Fitting a minibinder to a DUF4082 domain

The target, from a DUF4082 domain-containing protein of Chloroflexi bacterium RBG_16_56_11: MVTFGLSSIEGSADESPNYLNAMRFQNTAGTGNLVKLEILIDDISPTGNVRMGIYADNNGSPGSRLLDAGEVNVSNGWVGSSGLNLPVTQGTYYWLVFVLQSTNRVSGRTGQPANSHHWYYYAYNALPSPYNVNGTDHGSSDAQWAMRATVSVGP

The starting 68-residue minibinder: SEEEEKEEEGRKKFEELLEEFKASGGKADPNPYFNAASAIAREHFPRYAFYAYIQFRHAKNRLYDELQ

The two are predicted to dock like this:
Amino acid sequence: MVTFGLSSIEGSADESPNYLNAMRFQNTAGTGNLVKLEILIDDISPTGNVRMGIYADNNGSPGSRLLDAGEVNVSNGWVGSSGLNLPVTQGTYYWLVFVLQSTNRVSGRTGQPANSHHWYYYAYNALPSPYNVNGTDHGSSDAQWAMRATVSVGP
Amino acid sequence: SEEEEKEEEGRKKFEELLEEFKASGGKADPNPYFNAASAIAREHFPRYAFYAYIQFRHAKNRLYDELQ
């Protein structure tokens, strides 16, 4: 089991509900089966739920949805879903995506690749496909929220 | 202190970015503003750059909403 995603953090800050955040990462873990997807929560009083997913890379922007990992309760630390089943390829770029039901502090950092984080307003719901780079209140930057995926590298 | 002066300069730069965005009527491409804010955060608030950057993002989003 090997992970890819955000390797270090600078701190934590509040993220509002109803923003569909996508962070771009190269799969450096290996070719195999993506089995777990997590977000790093660092909140005094974590509350509500989070939905996460994996999106394909469309020429450097988030594209179609590859996986809806579903909903989990927010709690402190690395929180997310396991038992996932998504074939992934070493060296391929993927977008790790989340939307919060309520405000929570999420860990993250600046200084990542340009436009490796996109967000737009999306009322908390099952994840859409495709990702809408023209969505309401859309933006992008070089700062990323802390997410990671775990790959069962084959064989 | 030197740290307090550096932070005050950073806040001033954030304010200047927000005024520029406001002058565009909220219609300018926001991405250069977020990229500039990220750099300002790292330079002027090195011990809490991510937090400072996210505060700018919140401020810009509030301004965007007000201008609609």

The site lies mostly on the target's strands, taking in Glu10 to Glu15, Val106 to Thr110, Trp119 and Gly139 to Trp145, along with adjoining loops. The binder meets it with its second and third helices. All structures and binding effects here are computed predictions, not experimental findings. Each mutant is compared with the baseline, the best design up to that point.

1. True or false: with F34S, the binder no longer binds as well as the baseline? True, it is predicted to bind far less well. Phe34, in the binder's second helix, rests against the target's Trp119, whereas serine hardly reaches it. Losing a broad, nonpolar contact between rings probably accounts for the drop.

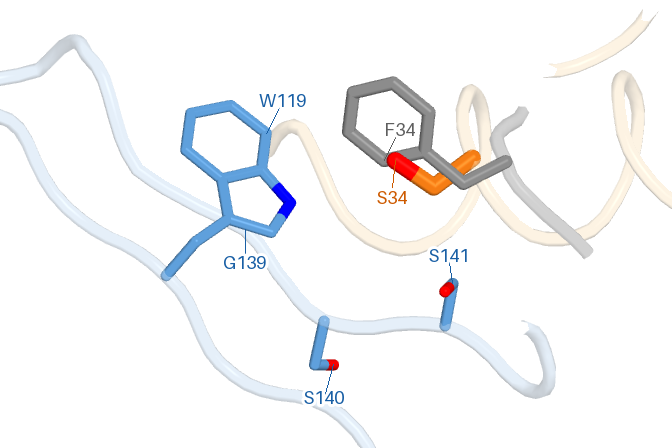
F34S near the target's Trp119, Ser140 and Ser141, with the old side chain gray, the new one orange and target residues blue. Only one of the repeated predictions is pictured each time, with dashes for its possible hydrogen bonds; the discussion ignores those that don't recur across predictions.

2. Can you tell me if N31K compromises binding? Yes, predicted binding suffers badly. Asn31, also in the second helix, hydrogen-bonds to both the side chain and the backbone of the target's Ser140. Lysine still touches that serine but makes neither bond, suggesting that its long, flexible chain cannot stand in for a compact amide.

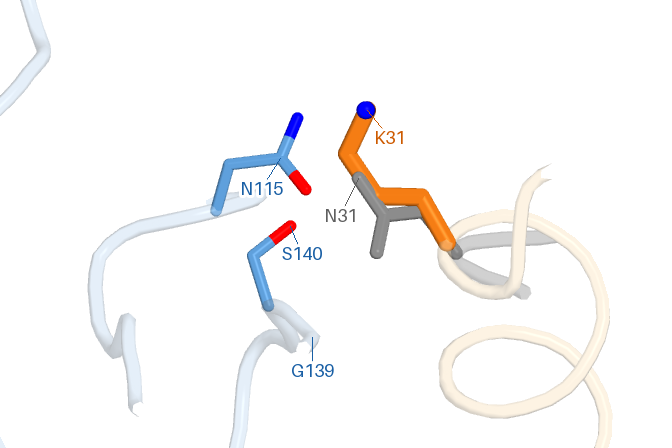
N31K beside the target's Asn115, Gly139 and Ser140.

3. Would F50Q with R57N strengthen the binder's grip? No, the modelled grip is much weaker. In the third helix, Phe50 lies across the target's Ser12, Ala13, Gly108, Arg109 and Trp145, while Arg57 pairs with the target's Glu15 and contacts Asn21 and Trp119. The mutant cannot be placed reliably on the target, and the two swaps cannot be judged separately.

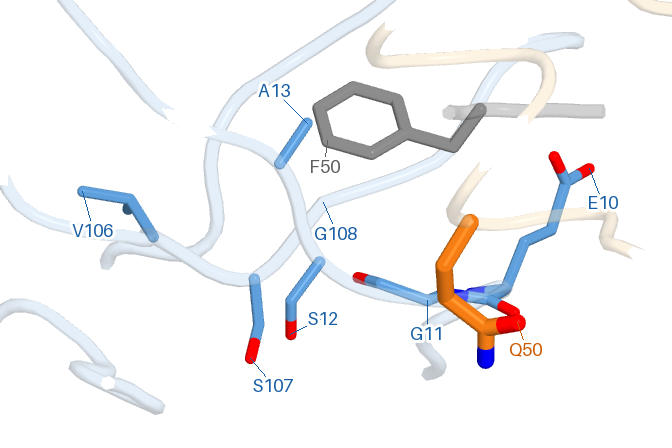
F50Q, with the mutant laid onto the earlier design's pose, near the target's Glu10 to Ala13 and Val106 to Gly108.

4. True or false: S38R leaves the binder worse off than the baseline? True, predicted binding falls sharply. The binder's Ser38, in the second helix, hydrogen-bonds to the target's Asp142. Arginine might seem a natural partner for aspartate, but no trustworthy bound arrangement emerges, perhaps because there is too little room for it.

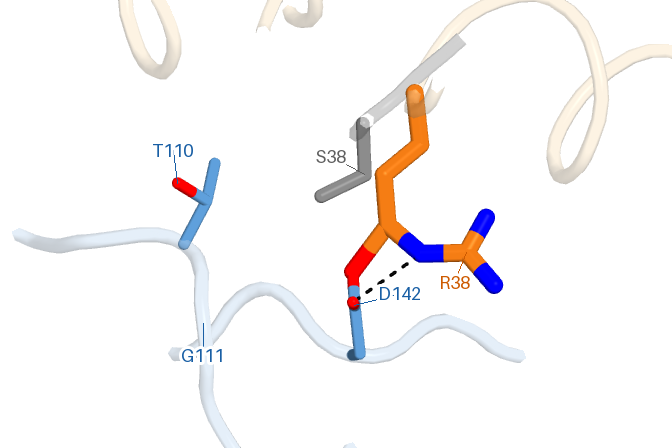
S38R by the target's Thr110, Gly111 and Asp142.

5. Does N31H compromise binding? Yes, computed binding is weaker. Histidine keeps both of asparagine's hydrogen bonds to the target's Ser140 and adds one to the target's Asn115. Those contacts do not explain the loss, though the bulkier ring may fit less comfortably.

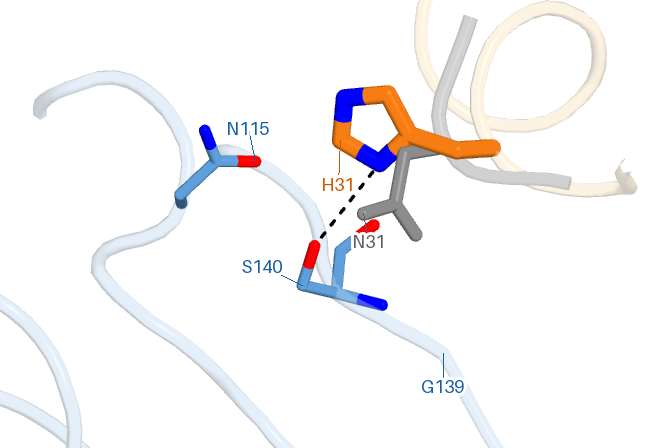
N31H next to the target's Asn115, Gly139 and Ser140.

6. Would A49P strengthen the grip? Yes, it strengthens predicted binding, and this mutant becomes the baseline. The binder's Ala49 only grazes the target's Glu10 and Thr110, while proline settles against Glu10. Proline is often well tolerated at the start of a helix, so it may also steady the third helix here.

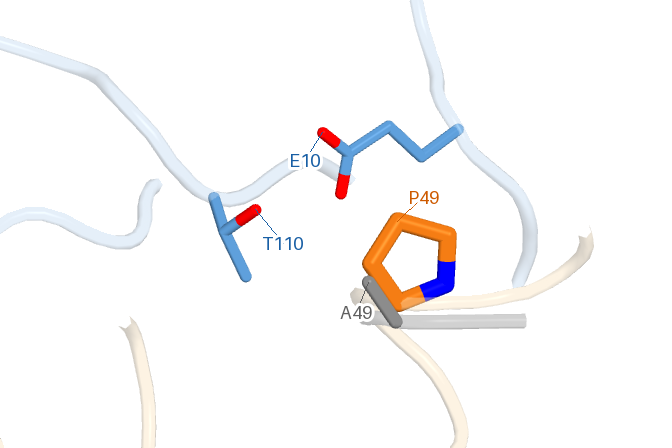
A49P with the target's Glu10 and Thr110.

7. True or false: with R47K and K60L, the binder falls short of the baseline? False; it is predicted to bind better, and both swaps are kept. The binder's Arg47, in a loop, just brushes the target's Glu10, and lysine makes no lasting contact. In the third helix, neither the baseline's Lys60 nor the new leucine engages the target consistently. The contacts leave this gain unexplained.

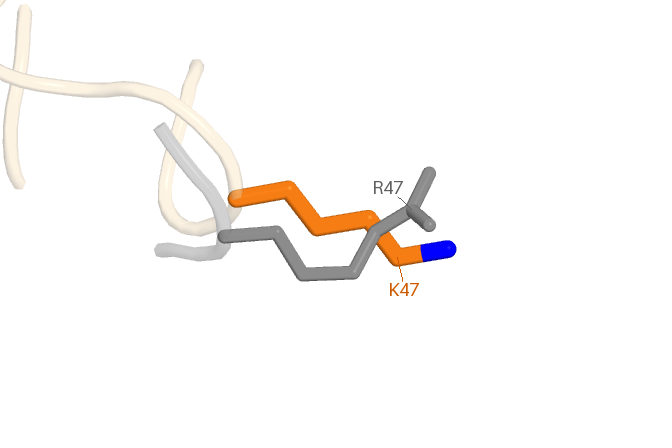
R47K, with no target residue close enough to be drawn.

8. Can you tell me if R57Q with D65E compromises binding? It doesn't; predicted binding improves, and both join the baseline. The binder's Gln57 stays against the target's Trp119 but gives up arginine's salt bridge to Glu15 and hydrogen bond to Asn21. The binder's His58 now bonds to the target's Glu15 instead of the Asp14 backbone. Farther along the third helix, Glu65 hydrogen-bonds to the target's Tyr19, which aspartate scarcely reached, despite lying near the like-charged Asp137. Either swap could be responsible.

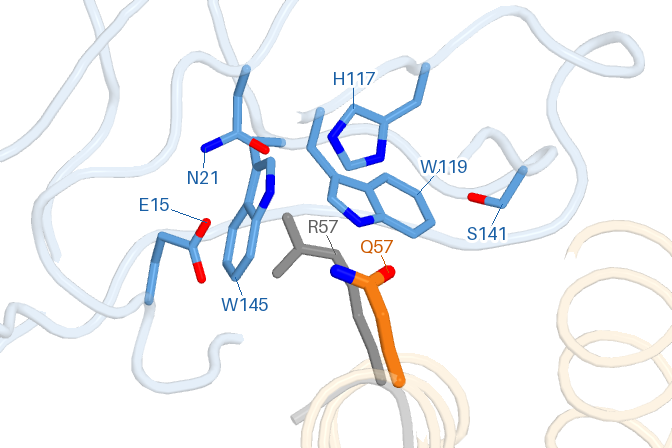
R57Q among the target's Glu15, Asn21, Trp119 and Trp145.

9. Would S38A with E65P tighten the binder's hold? No, the modelled hold weakens. Alanine lacks the hydroxyl that bonds to the target's Asp142, and proline loses the contacts with the target's Tyr19 and Asp137. Proline this late in a helix may also distort it. Both swaps could contribute.

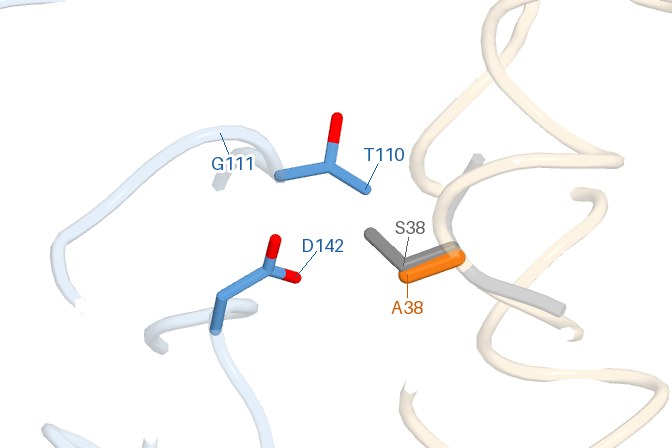
S38A near the target's Thr110, Gly111 and Asp142.

10. True or false: with S38N, the binder no longer matches the baseline? True, it is expected to bind less well. Asparagine touches the target's Thr110 and Asp142, but hydrogen-bonds to the Gly111 backbone instead of Asp142. The binder's Arg42 also trades its salt bridge with the target's Asp142 for one with Glu10, coming close to the positive Arg109. Little serine seems to suit this corner better.

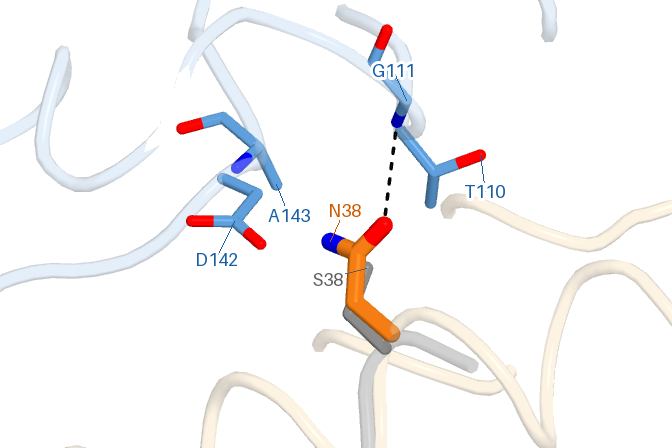
S38N beside the target's Thr110, Gly111, Asp142 and Ala143.

11. Do F50Q and I54K together compromise binding? Yes, severely, according to the prediction. Glutamine loses phenylalanine's contacts with the target's Ser12, Ala13 and Trp145, along with a backbone hydrogen bond to Glu10. One turn along the helix, lysine keeps isoleucine's contacts with the target's Ala13 and Trp145 and adds a salt bridge to Glu15. The pair probably brings too much polarity to a nonpolar patch.

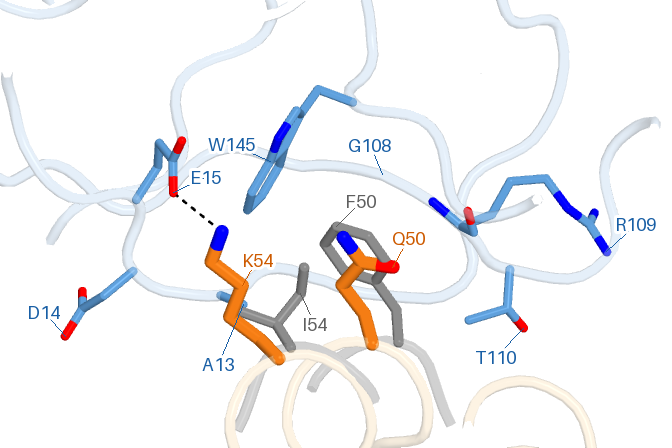
F50Q and I54K near the target's Ala13, Glu15, Gly108, Arg109 and Trp145.

12. Would Q57E strengthen the grip? No, predicted binding stays roughly where it was, and the baseline keeps glutamine. Both side chains lean on the target's Trp119, so their shared shape may matter more than their difference in charge.

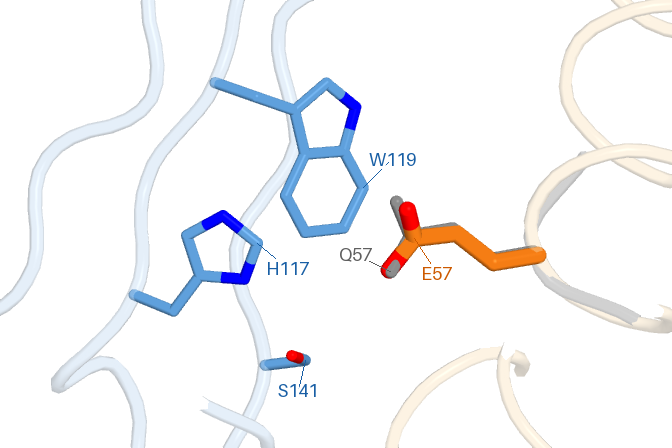
Q57E with the target's His117, Trp119 and Ser141.

13. True or false: F50L makes the binder less effective than the baseline? True, computed binding declines. Leucine still covers the target's Ser12, Ala13, Gly108 and Arg109, but misses Ser107 and Trp145, and the backbone bond to Glu10 disappears. Being hydrophobic is apparently not enough; this surface seems to favor phenylalanine's wide, flat ring.

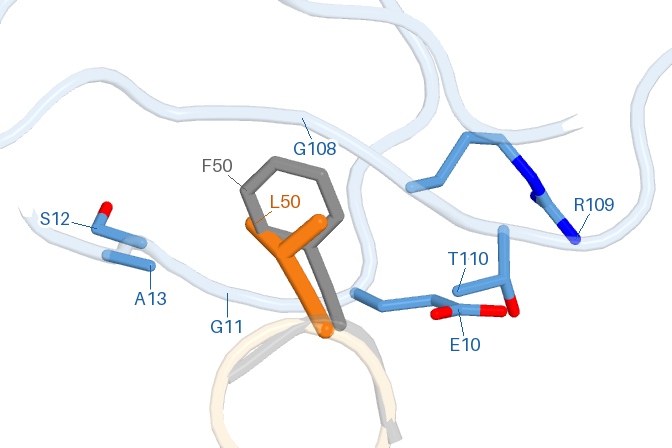
F50L by the target's Glu10 to Ala13 and Gly108 to Thr110.

14. Can you tell me if N31D with Y51K compromises binding? No, predicted binding is essentially intact, though neither swap is kept. Aspartate, close to asparagine in shape, preserves both hydrogen bonds to the target's Ser140. In the third helix, lysine largely gives up Tyr51's contact with the target's Ala13, hinting that this contact is secondary.

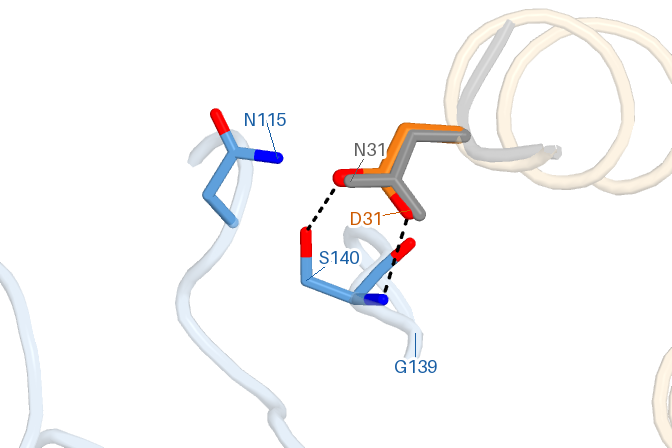
N31D next to the target's Asn115, Gly139 and Ser140.

15. Would F34M with F50S improve the binder's hold? No, the predicted hold is far weaker. The swaps remove two rings, one facing the target's Trp119 and the other spanning its Ala13, Gly108 and Trp145. The mutant finds no dependable position on the target, so methionine's own effect remains unknown.

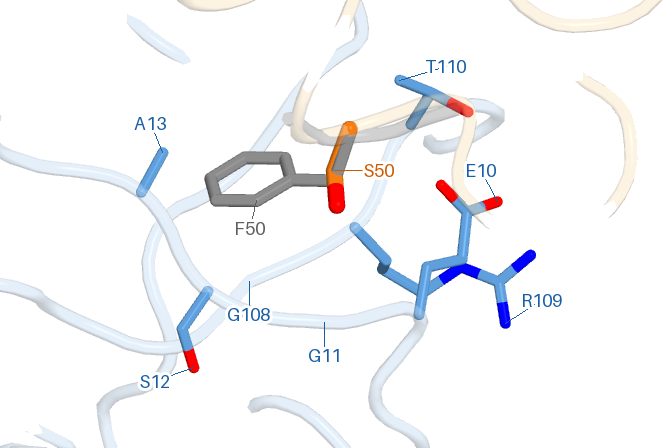
F50S, with the mutant laid onto the earlier design's pose, near the target's Glu10 to Ala13 and Gly108 to Thr110.

16. True or false: with N35D, the binder no longer binds as well as the baseline? False; it is predicted to bind about as well, and the baseline stands. The binder's Asn35, in the second helix, only skims the target's Ser141 and Asp142, and aspartate skims just Ser141. So marginal a position can apparently absorb the charge.

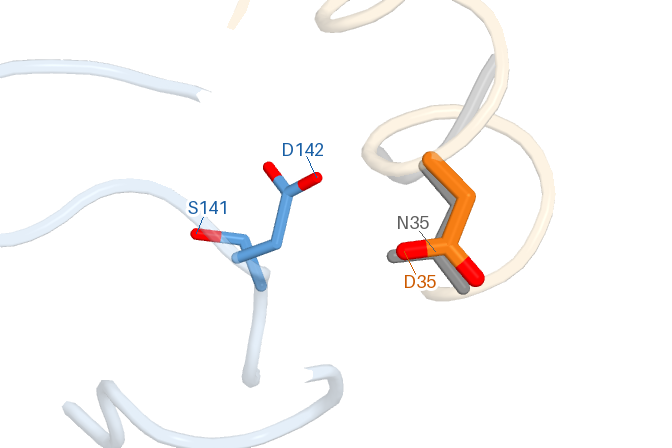
N35D alongside the target's Ser141 and Asp142.

17. Does I54Y compromise binding? Yes, modelled binding weakens. Tyrosine keeps the contacts with the target's Ala13 and Trp145, even adding a hydrogen bond to the latter. However, the binder's Tyr51, Gln57 and His58 lose touch with the target's Ala13, Trp119 and Glu15, respectively, and His58 shifts to Asp14. The larger ring may be nudging the helix out of place.

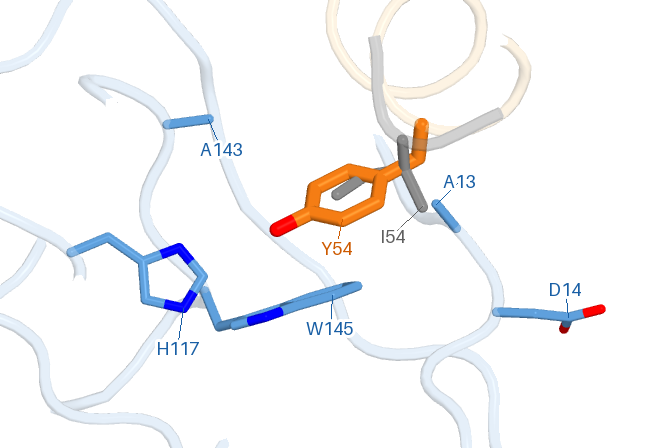
I54Y among the target's Ala13, Asp14, His117, Ala143 and Trp145.

18. Would S24T with H58N strengthen the grip? No, the predicted grip weakens. Position 24, in the binder's first helix, stays clear of the target with either residue. At 58, asparagine loses histidine's hydrogen bond to the target's Glu15 and merely brushes Asp14. That is the likelier cause, although the swaps are not tested apart.

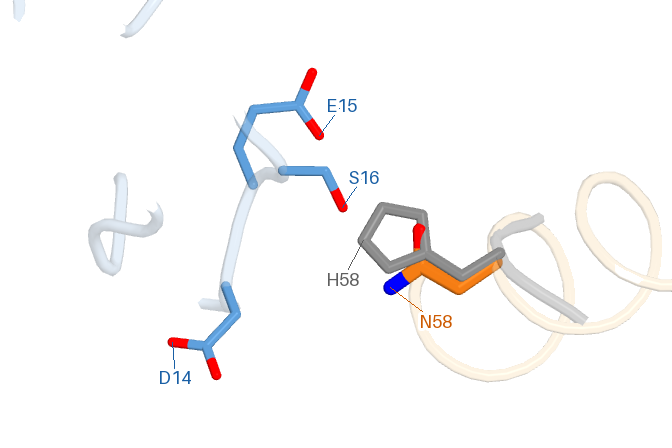
H58N near the target's Asp14, Glu15 and Ser16.

The best design overall is mutant 8, which carries R47K, A49P, R57Q, K60L and D65E. It is predicted to bind far better than the starting design, with a confidently modelled interface.

Its sequence: SEEEEKEEEGRKKFEELLEEFKASGGKADPNPYFNAASAIAREHFPKYPFYAYIQFQHALNRLYEELQ

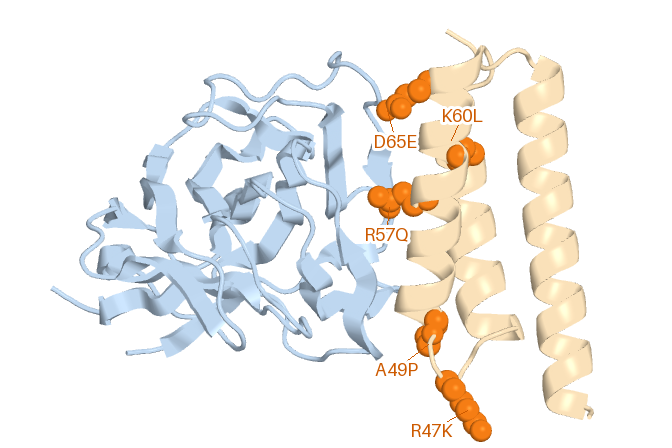
The final complex, with the target pale blue, the binder pale orange and side chains that differ from the start as orange spheres.

What does this target want from a binder? The predictions favor a nonpolar core: Phe34 against the target's Trp119, Phe50 spread across its strands, and a compact Ile54 against its Ala13 and Trp145. Around that core they favor short hydrogen-bonding side chains, with asparagine or perhaps aspartate at 31 for the target's Ser140, and serine at 38 for its Asp142. The binder's Arg42 and Tyr53, never swapped, also bond to the target's Asp142 and Ser141, respectively.

Proline is favored at 49, and glutamine or glutamate serves at 57. The binder's His58 and Glu65 supply hydrogen bonds to the target's Glu15 and Tyr19, though their individual worth is less certain, while positions 35 and 51 look more forgiving. The predictions argue against shrinking either phenylalanine, putting larger side chains at 31, 38 or 54, or assuming that an extra hydrogen bond or salt bridge will make up for a poorer fit.